Student: The target is 8-oxo-dGTP diphosphatase from Candidatus Woykebacteria.

Target sequence: MEFIDVSAAIIFSGNKVLIAQRNRKSFMGGKWEFPGGKVEKGETGEECLKREIFEEFRVEIKVGKLLTKVEYEYDGVMNVRLNPYFCKINKGTLKVLEHENVAWVLPNQLKNYDLVPADKEITAILLKTSKDLQISD

Starting minibinder: MEELIKEVEEILEEVKKTDDVDEQWRLLKKLVNKLRAAKFSEDTRERIKELIRDFFQRFYGGDSKIQIIEFIEKVLEVLKQ

Predicted complex (target, then binder):
Amino acid sequence: MEFIDVSAAIIFSGNKVLIAQRNRKSFMGGKWEFPGGKVEKGETGEECLKREIFEEFRVEIKVGKLLTKVEYEYDGVMNVRLNPYFCKINKGTLKVLEHENVAWVLPNQLKNYDLVPADKEITAILLKTSKDLQISD
Amino acid sequence: MEELIKEVEEILEEVKKTDDVDEQWRLLKKLVNKLRAAKFSEDTRERIKELIRDFFQRFYGGDSKIQIIEFIEKVLEVLKQ
């Protein structure tokens, strides 16, 4: 069973992170996610995120390090390998071009959103990492 | 084979009737599980395997209903050959 490689951007502005609501006609439409997209042939995860975030929000991002890889199996029929990178907006003003909605939230508020299952795993890891490293500033 | 084709056609009609993406996902799972359990010639099995693989390579984004309908129609073309 092959994995679909998807990159995700954990975009921080101050102490808040960006989440986006999936288009309602898409798989898991209406649920919330860290934005990103499928890695295309011949592109790196960083290149993928810069392209996807510009397409989706018309902003330029600086892509930092990978948090971790998350593998998630949707009901035994679809496997996703999610690659979340820490990011910051480098230039531009955010526009919501493809998603239903967006929110800037404190990491400890992420549990209040109906997240895509793979992104729930990212959230758990993110919160554990922040507590362990005391990355308050 | 004729029974499988009828079952796949019924799933196609159910997908067409709903705009609920969770129901579309349930119907897609039902189809994929039926296809994986079915007995095919080697050639047909490889063609079905390729259709499933190609579909899931693209499915994560985009319009769920349109993609699933298109996928089912390709499956039916293979089964009816």

Tutor: All structures and binding effects here are predicted rather than measured, and may be mistaken.

Student: The first mutant changes the binder's Trp25 to His, Lys29 to Tyr and Tyr60 to Asp. Trp25 contacts target Phe27, Tyr74, Asp75, Val77 and Met78; Lys29 salt-bridges Asp75; Tyr60 rests on Val6, Phe27 and Val80. Where does it land against the starting design, our parent?

Tutor: Far below, with no reliable predicted pose. Trading large aromatics for smaller polar groups probably strips hydrophobic packing, though no mutation is isolated.

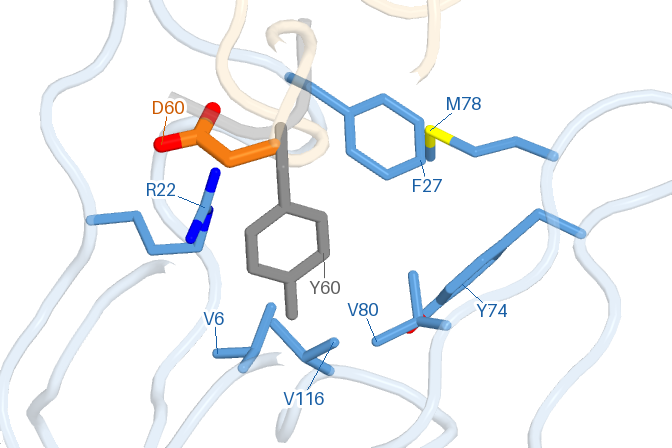
Tyr60 to Asp, overlaid on the parent's pose near target Val6, Phe27 and Val80, with the old side chain gray, the new orange and target residues blue. Each close-up shows one of several predicted models, with close polar atoms joined by dashes; the text counts only contacts that most of the models share.

Student: Binder Arg36 hydrogen-bonds to target Gly76's backbone, while loop residues Gly61 and Gly62 only graze the target. True or false: Arg36 to Tyr, Gly61 to Ala and Gly62 to Ala strengthen binding.

Tutor: False; predicted binding is far weaker, without a convincing pose. Losing arginine's bond or straining the loop could be responsible.

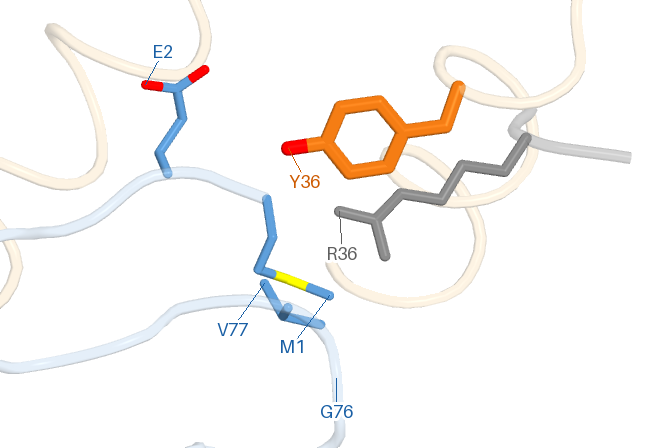
Arg36 to Tyr near target Gly76 and Val77.

Student: Do Trp25 to Tyr, Gly61 to Asn and Gly62 to Ser, altering that aromatic contact and both glycines, make a better binder?

Tutor: No, a worse one is predicted. Tyr25 keeps target Phe27 and hydrogen-bonds to Asp75 and Tyr74's backbone, and Asn61 bonds to Arg22. But Tyr25 misses Val77 and Met78, and binder Val32 loses Val77. The new bonds may not repay the lost packing.

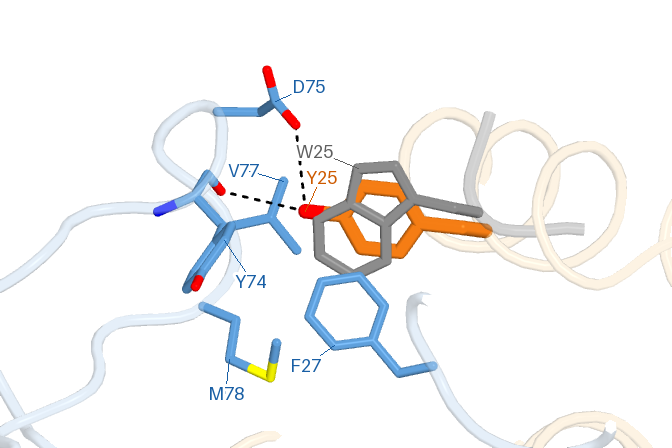
Trp25 to Tyr among target Phe27, Tyr74, Asp75, Val77 and Met78.

Student: Binder Gln57 hydrogen-bonds to target Glu2 and Lys38. Where does Gln57 to Arg land?

Tutor: On par with the parent, as modelled. Arginine only brushes those residues, suggesting the bonds contribute little.

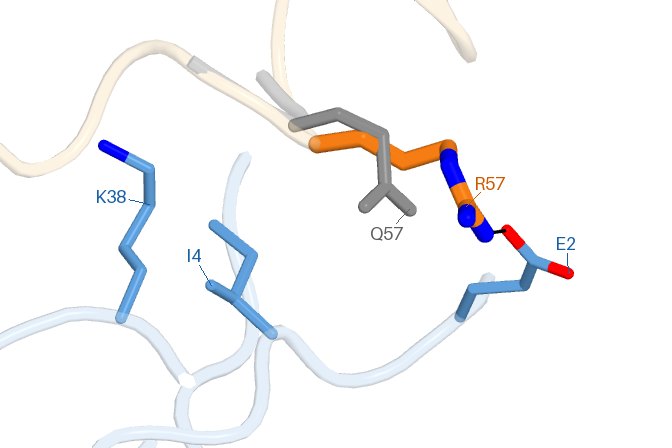
Gln57 to Arg beside target Glu2, Ile4 and Lys38.

Student: Binder Gly61 grazes target Arg22. True or false: Gly61 to Ser alone strengthens binding.

Tutor: True, predicted binding improves, and this becomes the parent. Serine makes no lasting target contact, so contacts don't explain it. Perhaps it steadies the loop carrying Tyr60.

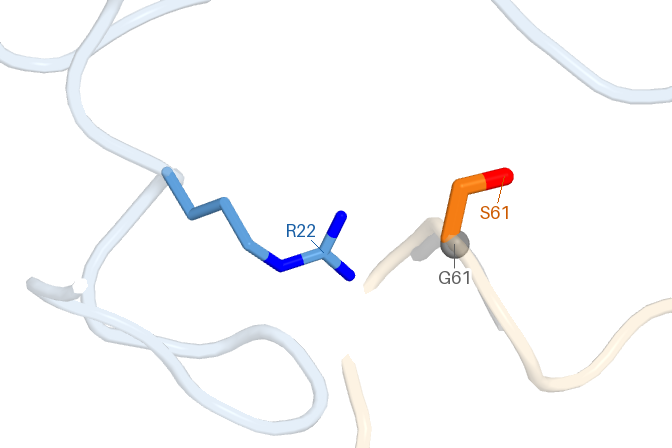
Gly61 to Ser near target Arg22.

Student: Binder Ser64 lies against target Ser26 and bonds backbone to backbone with Lys25. Does Ser64 to Trp, with Trp25 to Lys and Lys29 to Trp at the hydrophobic patch, improve the binder?

Tutor: No, it is predicted far worse, with no dependable pose. Lysine probably suits Trp25's greasy surroundings poorly, and the new tryptophans may crowd the interface.

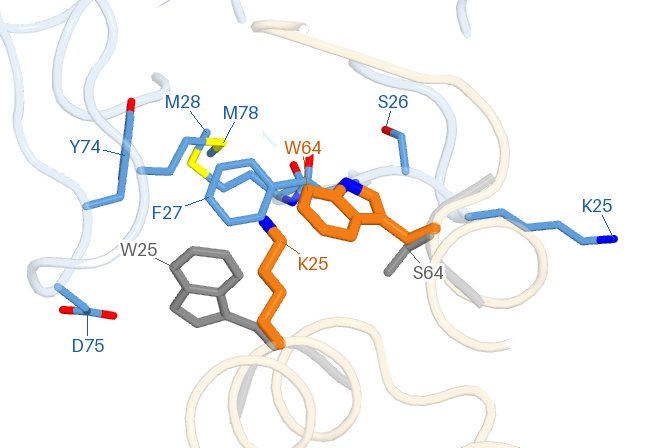
Trp25 to Lys and Ser64 to Trp, overlaid on the parent's pose near target Lys25, Ser26, Phe27 and Met78.

Student: Binder Val32 and Phe56 both touch target Val77, and Phe56 also meets Met78. Where do Val32 to Ile, Phe56 to Leu and Ser64 to Tyr land?

Tutor: Far below the parent in the prediction. Tyr64 keeps its backbone bond and adds target Phe27, but Ile32 hardly reaches Val77, Leu56 loses it, and Trp25 loses Met78. The hydrophobic cluster seems to loosen, with no single culprit identified.

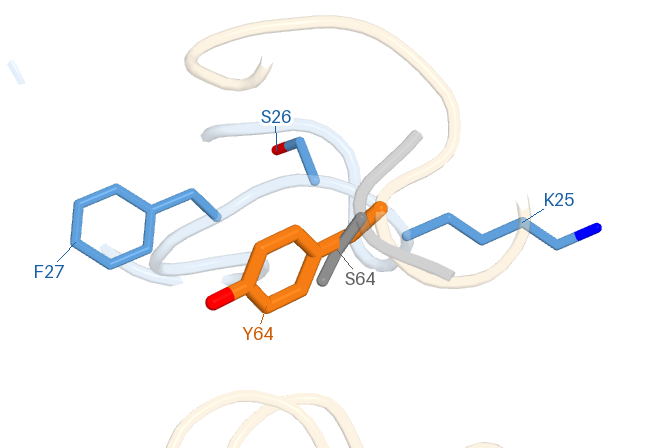
Ser64 to Tyr beside target Lys25, Ser26 and Phe27.

Student: True or false: Lys29 to His, Arg58 to Tyr and Tyr60 to Val strengthen binding. They replace the binder's salt bridge to target Asp75, a residue without steady contacts, and the ring on Phe27.

Tutor: False; computed binding is far weaker and the pose uncertain. Valine may be too short to span Tyr60's patch, though the other mutations could contribute.

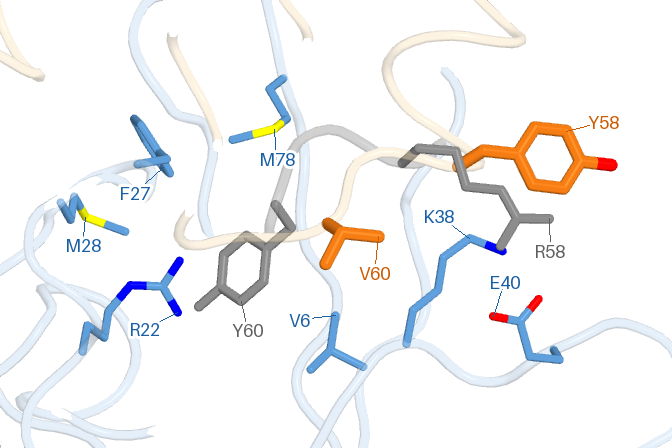
Tyr60 to Val and Arg58 to Tyr, overlaid on the parent's pose near target Val6, Phe27 and Lys38.

Student: Does Arg58 to Glu, at that non-contacting position, make a better binder?

Tutor: No, it is predicted to be no different. Glu58 forms a salt bridge with target Lys38, but water may compete for these charges and cancel the gain.

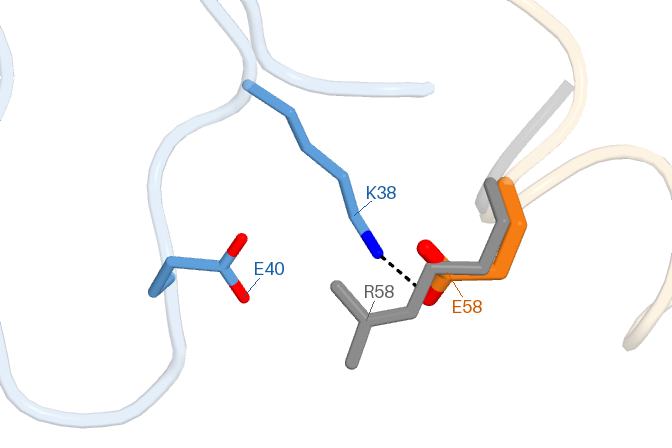
Arg58 to Glu near target Lys38 and Glu40.

Student: Besides packing on target Val6, Phe27 and Val80, binder Tyr60 bonds to Arg22 through its own backbone. Where does Tyr60 to Trp land?

Tutor: Level with the parent, by prediction. Tryptophan keeps all that and also reaches target Tyr74 and Met78. The site apparently accepts a larger aromatic without rewarding it.

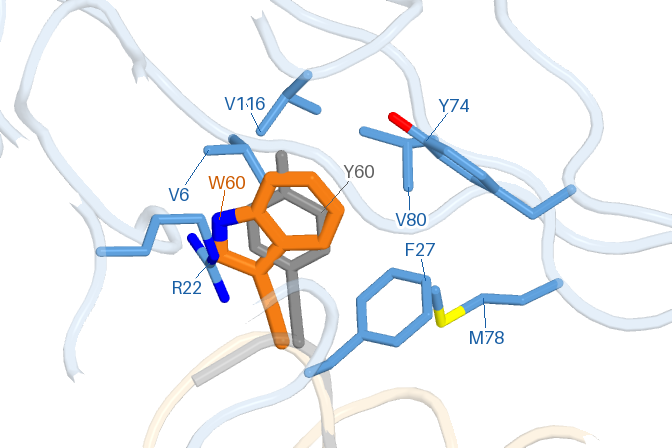
Tyr60 to Trp among target Val6, Phe27, Tyr74, Met78 and Val80.

Student: Binder Lys29 pairs with target Asp75, Asn33 skims Val77, and Ile72 has no steady contact. True or false: Lys29 to Val, Asn33 to Arg and Ile72 to Leu strengthen binding.

Tutor: True, predicted binding improves, giving a new parent. Val29 gives up the salt bridge but still packs on target Asp75 and Val77, Arg33 bonds to Asp75's backbone, and Leu72 stays off the interface. Compact packing plus a backbone bond may suit this target loop, but the credit can't be divided.

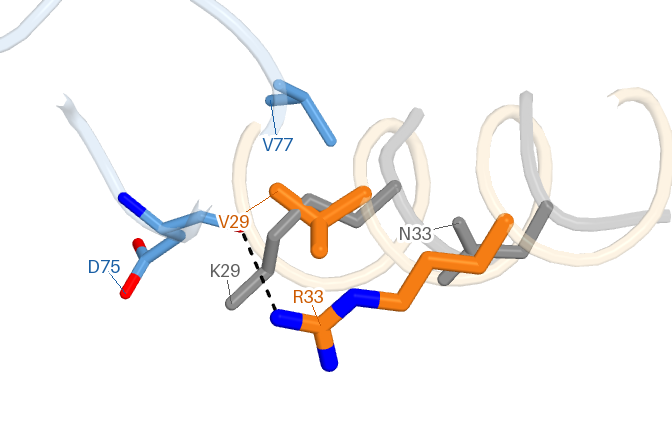
Lys29 to Val and Asn33 to Arg beside target Asp75 and Val77.

Student: Binder Arg36 holds target Gly76's backbone, Phe56 covers Val77 and Met78, and Asp63 leans on Lys25. Do Arg36 to Tyr, Phe56 to Tyr and Asp63 to Pro improve things?

Tutor: No, the prediction is far worse, with no trustworthy pose. Both mutants with Tyr36 fare badly, but a buried hydroxyl at 56 or a proline-distorted loop could also explain this one.

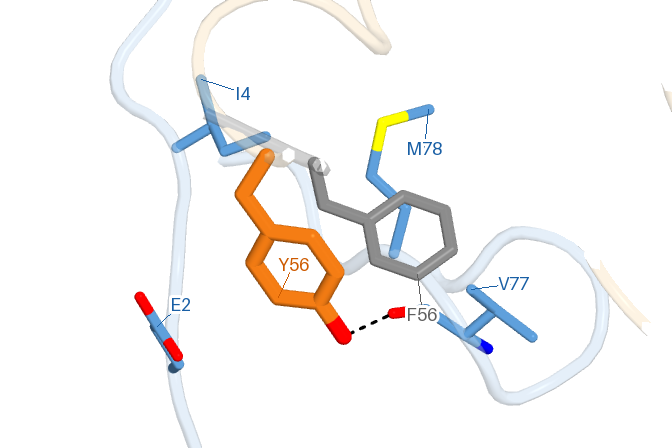
Phe56 to Tyr near target Ile4, Val77 and Met78.

Student: Where does Phe56 to Leu land by itself, at that contact with target Val77 and Met78?

Tutor: On par, as computed. Leucine keeps both, although Trp25 no longer packs against target Asp75. In this parent, a nonpolar side chain seems enough without a ring.

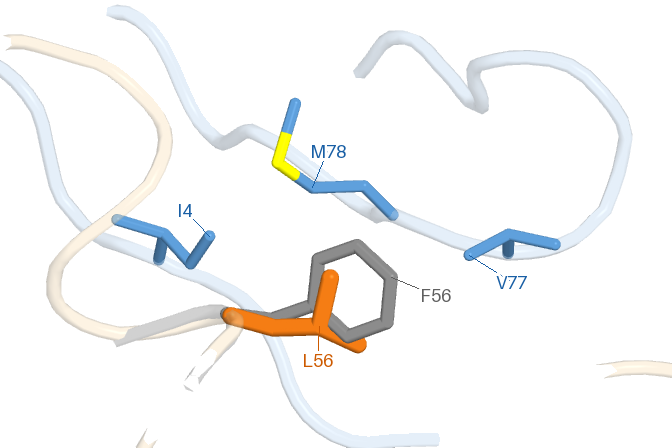
Phe56 to Leu near target Ile4, Val77 and Met78.

Student: Binder Gln57 now just rests on target Lys38, and Glu70 has no steady contact. True or false: Phe56 to Leu, Gln57 to Arg and Glu70 to Arg strengthen binding.

Tutor: False; predicted binding is essentially unchanged. Leu56 packs as before, Arg57 salt-bridges target Glu2, and binder Phe59 gains Met78. Again, an added charge pair seems to offer little.

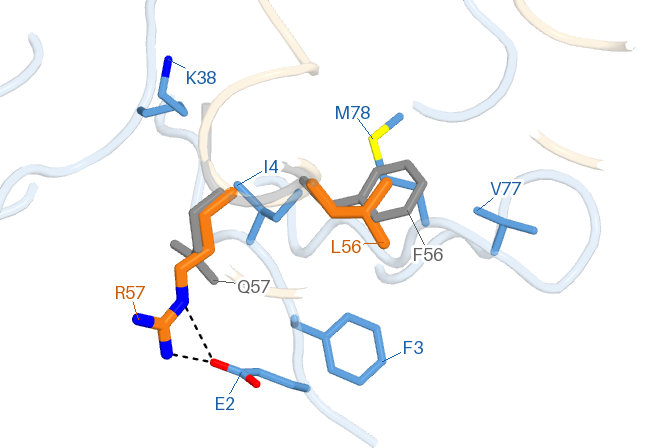
Phe56 to Leu and Gln57 to Arg near target Glu2, Lys38, Val77 and Met78.

Student: Binder Trp25, Phe59 and Tyr60 all press on target Phe27. Do Trp25 to Phe, Phe59 to Glu and Tyr60 to Met make a better binder?

Tutor: No, a far worse one is predicted, and no pose is credible. This probably dismantles the aromatic cluster, placing a charge beside Phe27 and removing Trp25's bond to target Asp75.

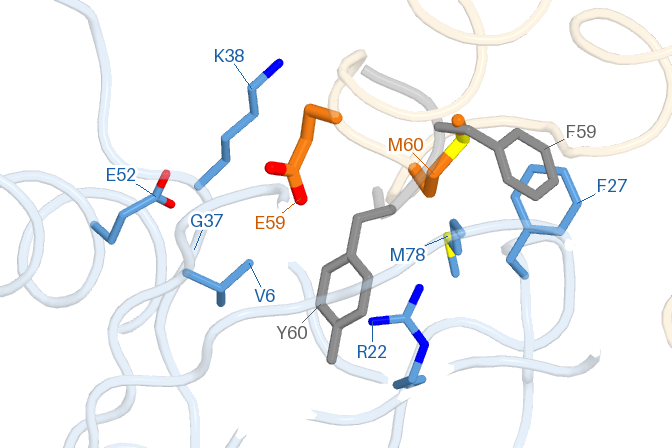
Tyr60 to Met and Phe59 to Glu near target Val6, Phe27 and Met78.

Student: Where do Asp22 to Glu, Gln24 to His and Ile52 to Glu land? None of these binder residues steadily touches the target.

Tutor: About level with the parent in the prediction. Their replacements don't touch it either, which probably explains the tolerance, despite small shifts such as binder Arg53 pairing with target Glu2.

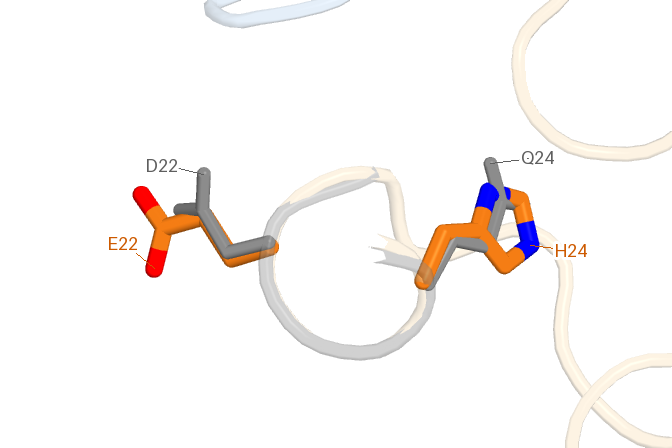
Asp22 to Glu and Gln24 to His, with no target residue close enough to draw.

Student: The binder's own Glu2, in its first helix, also lacks target contacts. True or false: Glu2 to Gly strengthens binding.

Tutor: False; predicted binding hardly changes. Glycine makes no contact either. Binder Gln57 and Asp63 lose their packing on target Lys38 and Lys25, apparently at little cost.

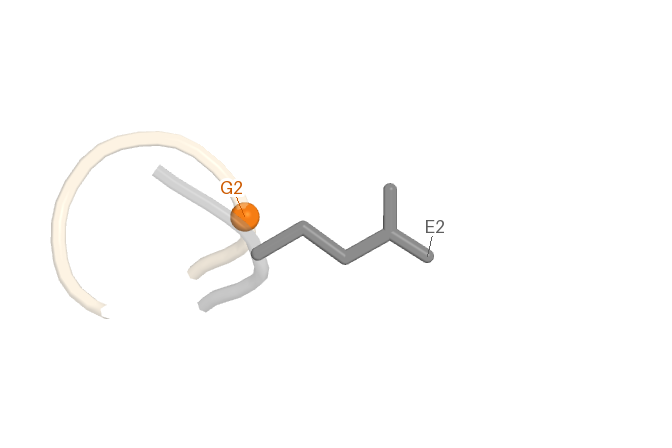
Binder Glu2 to Gly, with no target residue close enough to draw.

Student: Which design is best overall?

Tutor: The one carrying Gly61 to Ser, Lys29 to Val, Asn33 to Arg and Ile72 to Leu. It is predicted to bind far better than the start, with a confidently modelled interface.

Final sequence: MEELIKEVEEILEEVKKTDDVDEQWRLLVKLVRKLRAAKFSEDTRERIKELIRDFFQRFYSGDSKIQIIEFLEKVLEVLKQ

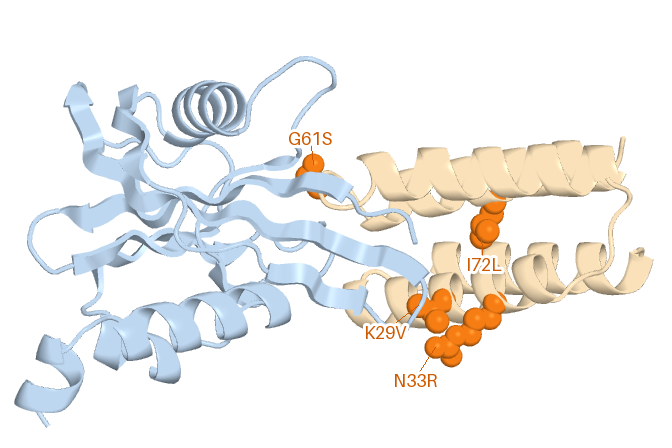
The final complex, with the target pale blue, the binder pale orange and side chains that differ from the start as orange spheres.

Student: What does this target want from a binder?

Tutor: The predictions favor covering its hydrophobic patch around Phe27, Val77 and Met78. On the binder, that means Trp25, which also bonds to target Asp75, Phe59, tyrosine or tryptophan at 60, and phenylalanine or leucine at 56. They also favor Val29 and Val32 against target Val77, Arg33 and Arg36 reaching the backbone of Asp75 and Gly76, and serine at 61 in the binder's loop.

Avoid shrinking or charging the aromatics at 25, 59 and 60, and be wary of tyrosine at 36 or bulk at 64, though these warnings all come from combined mutations. Extra salt bridges to target Glu2 or Lys38 bring no predicted gain.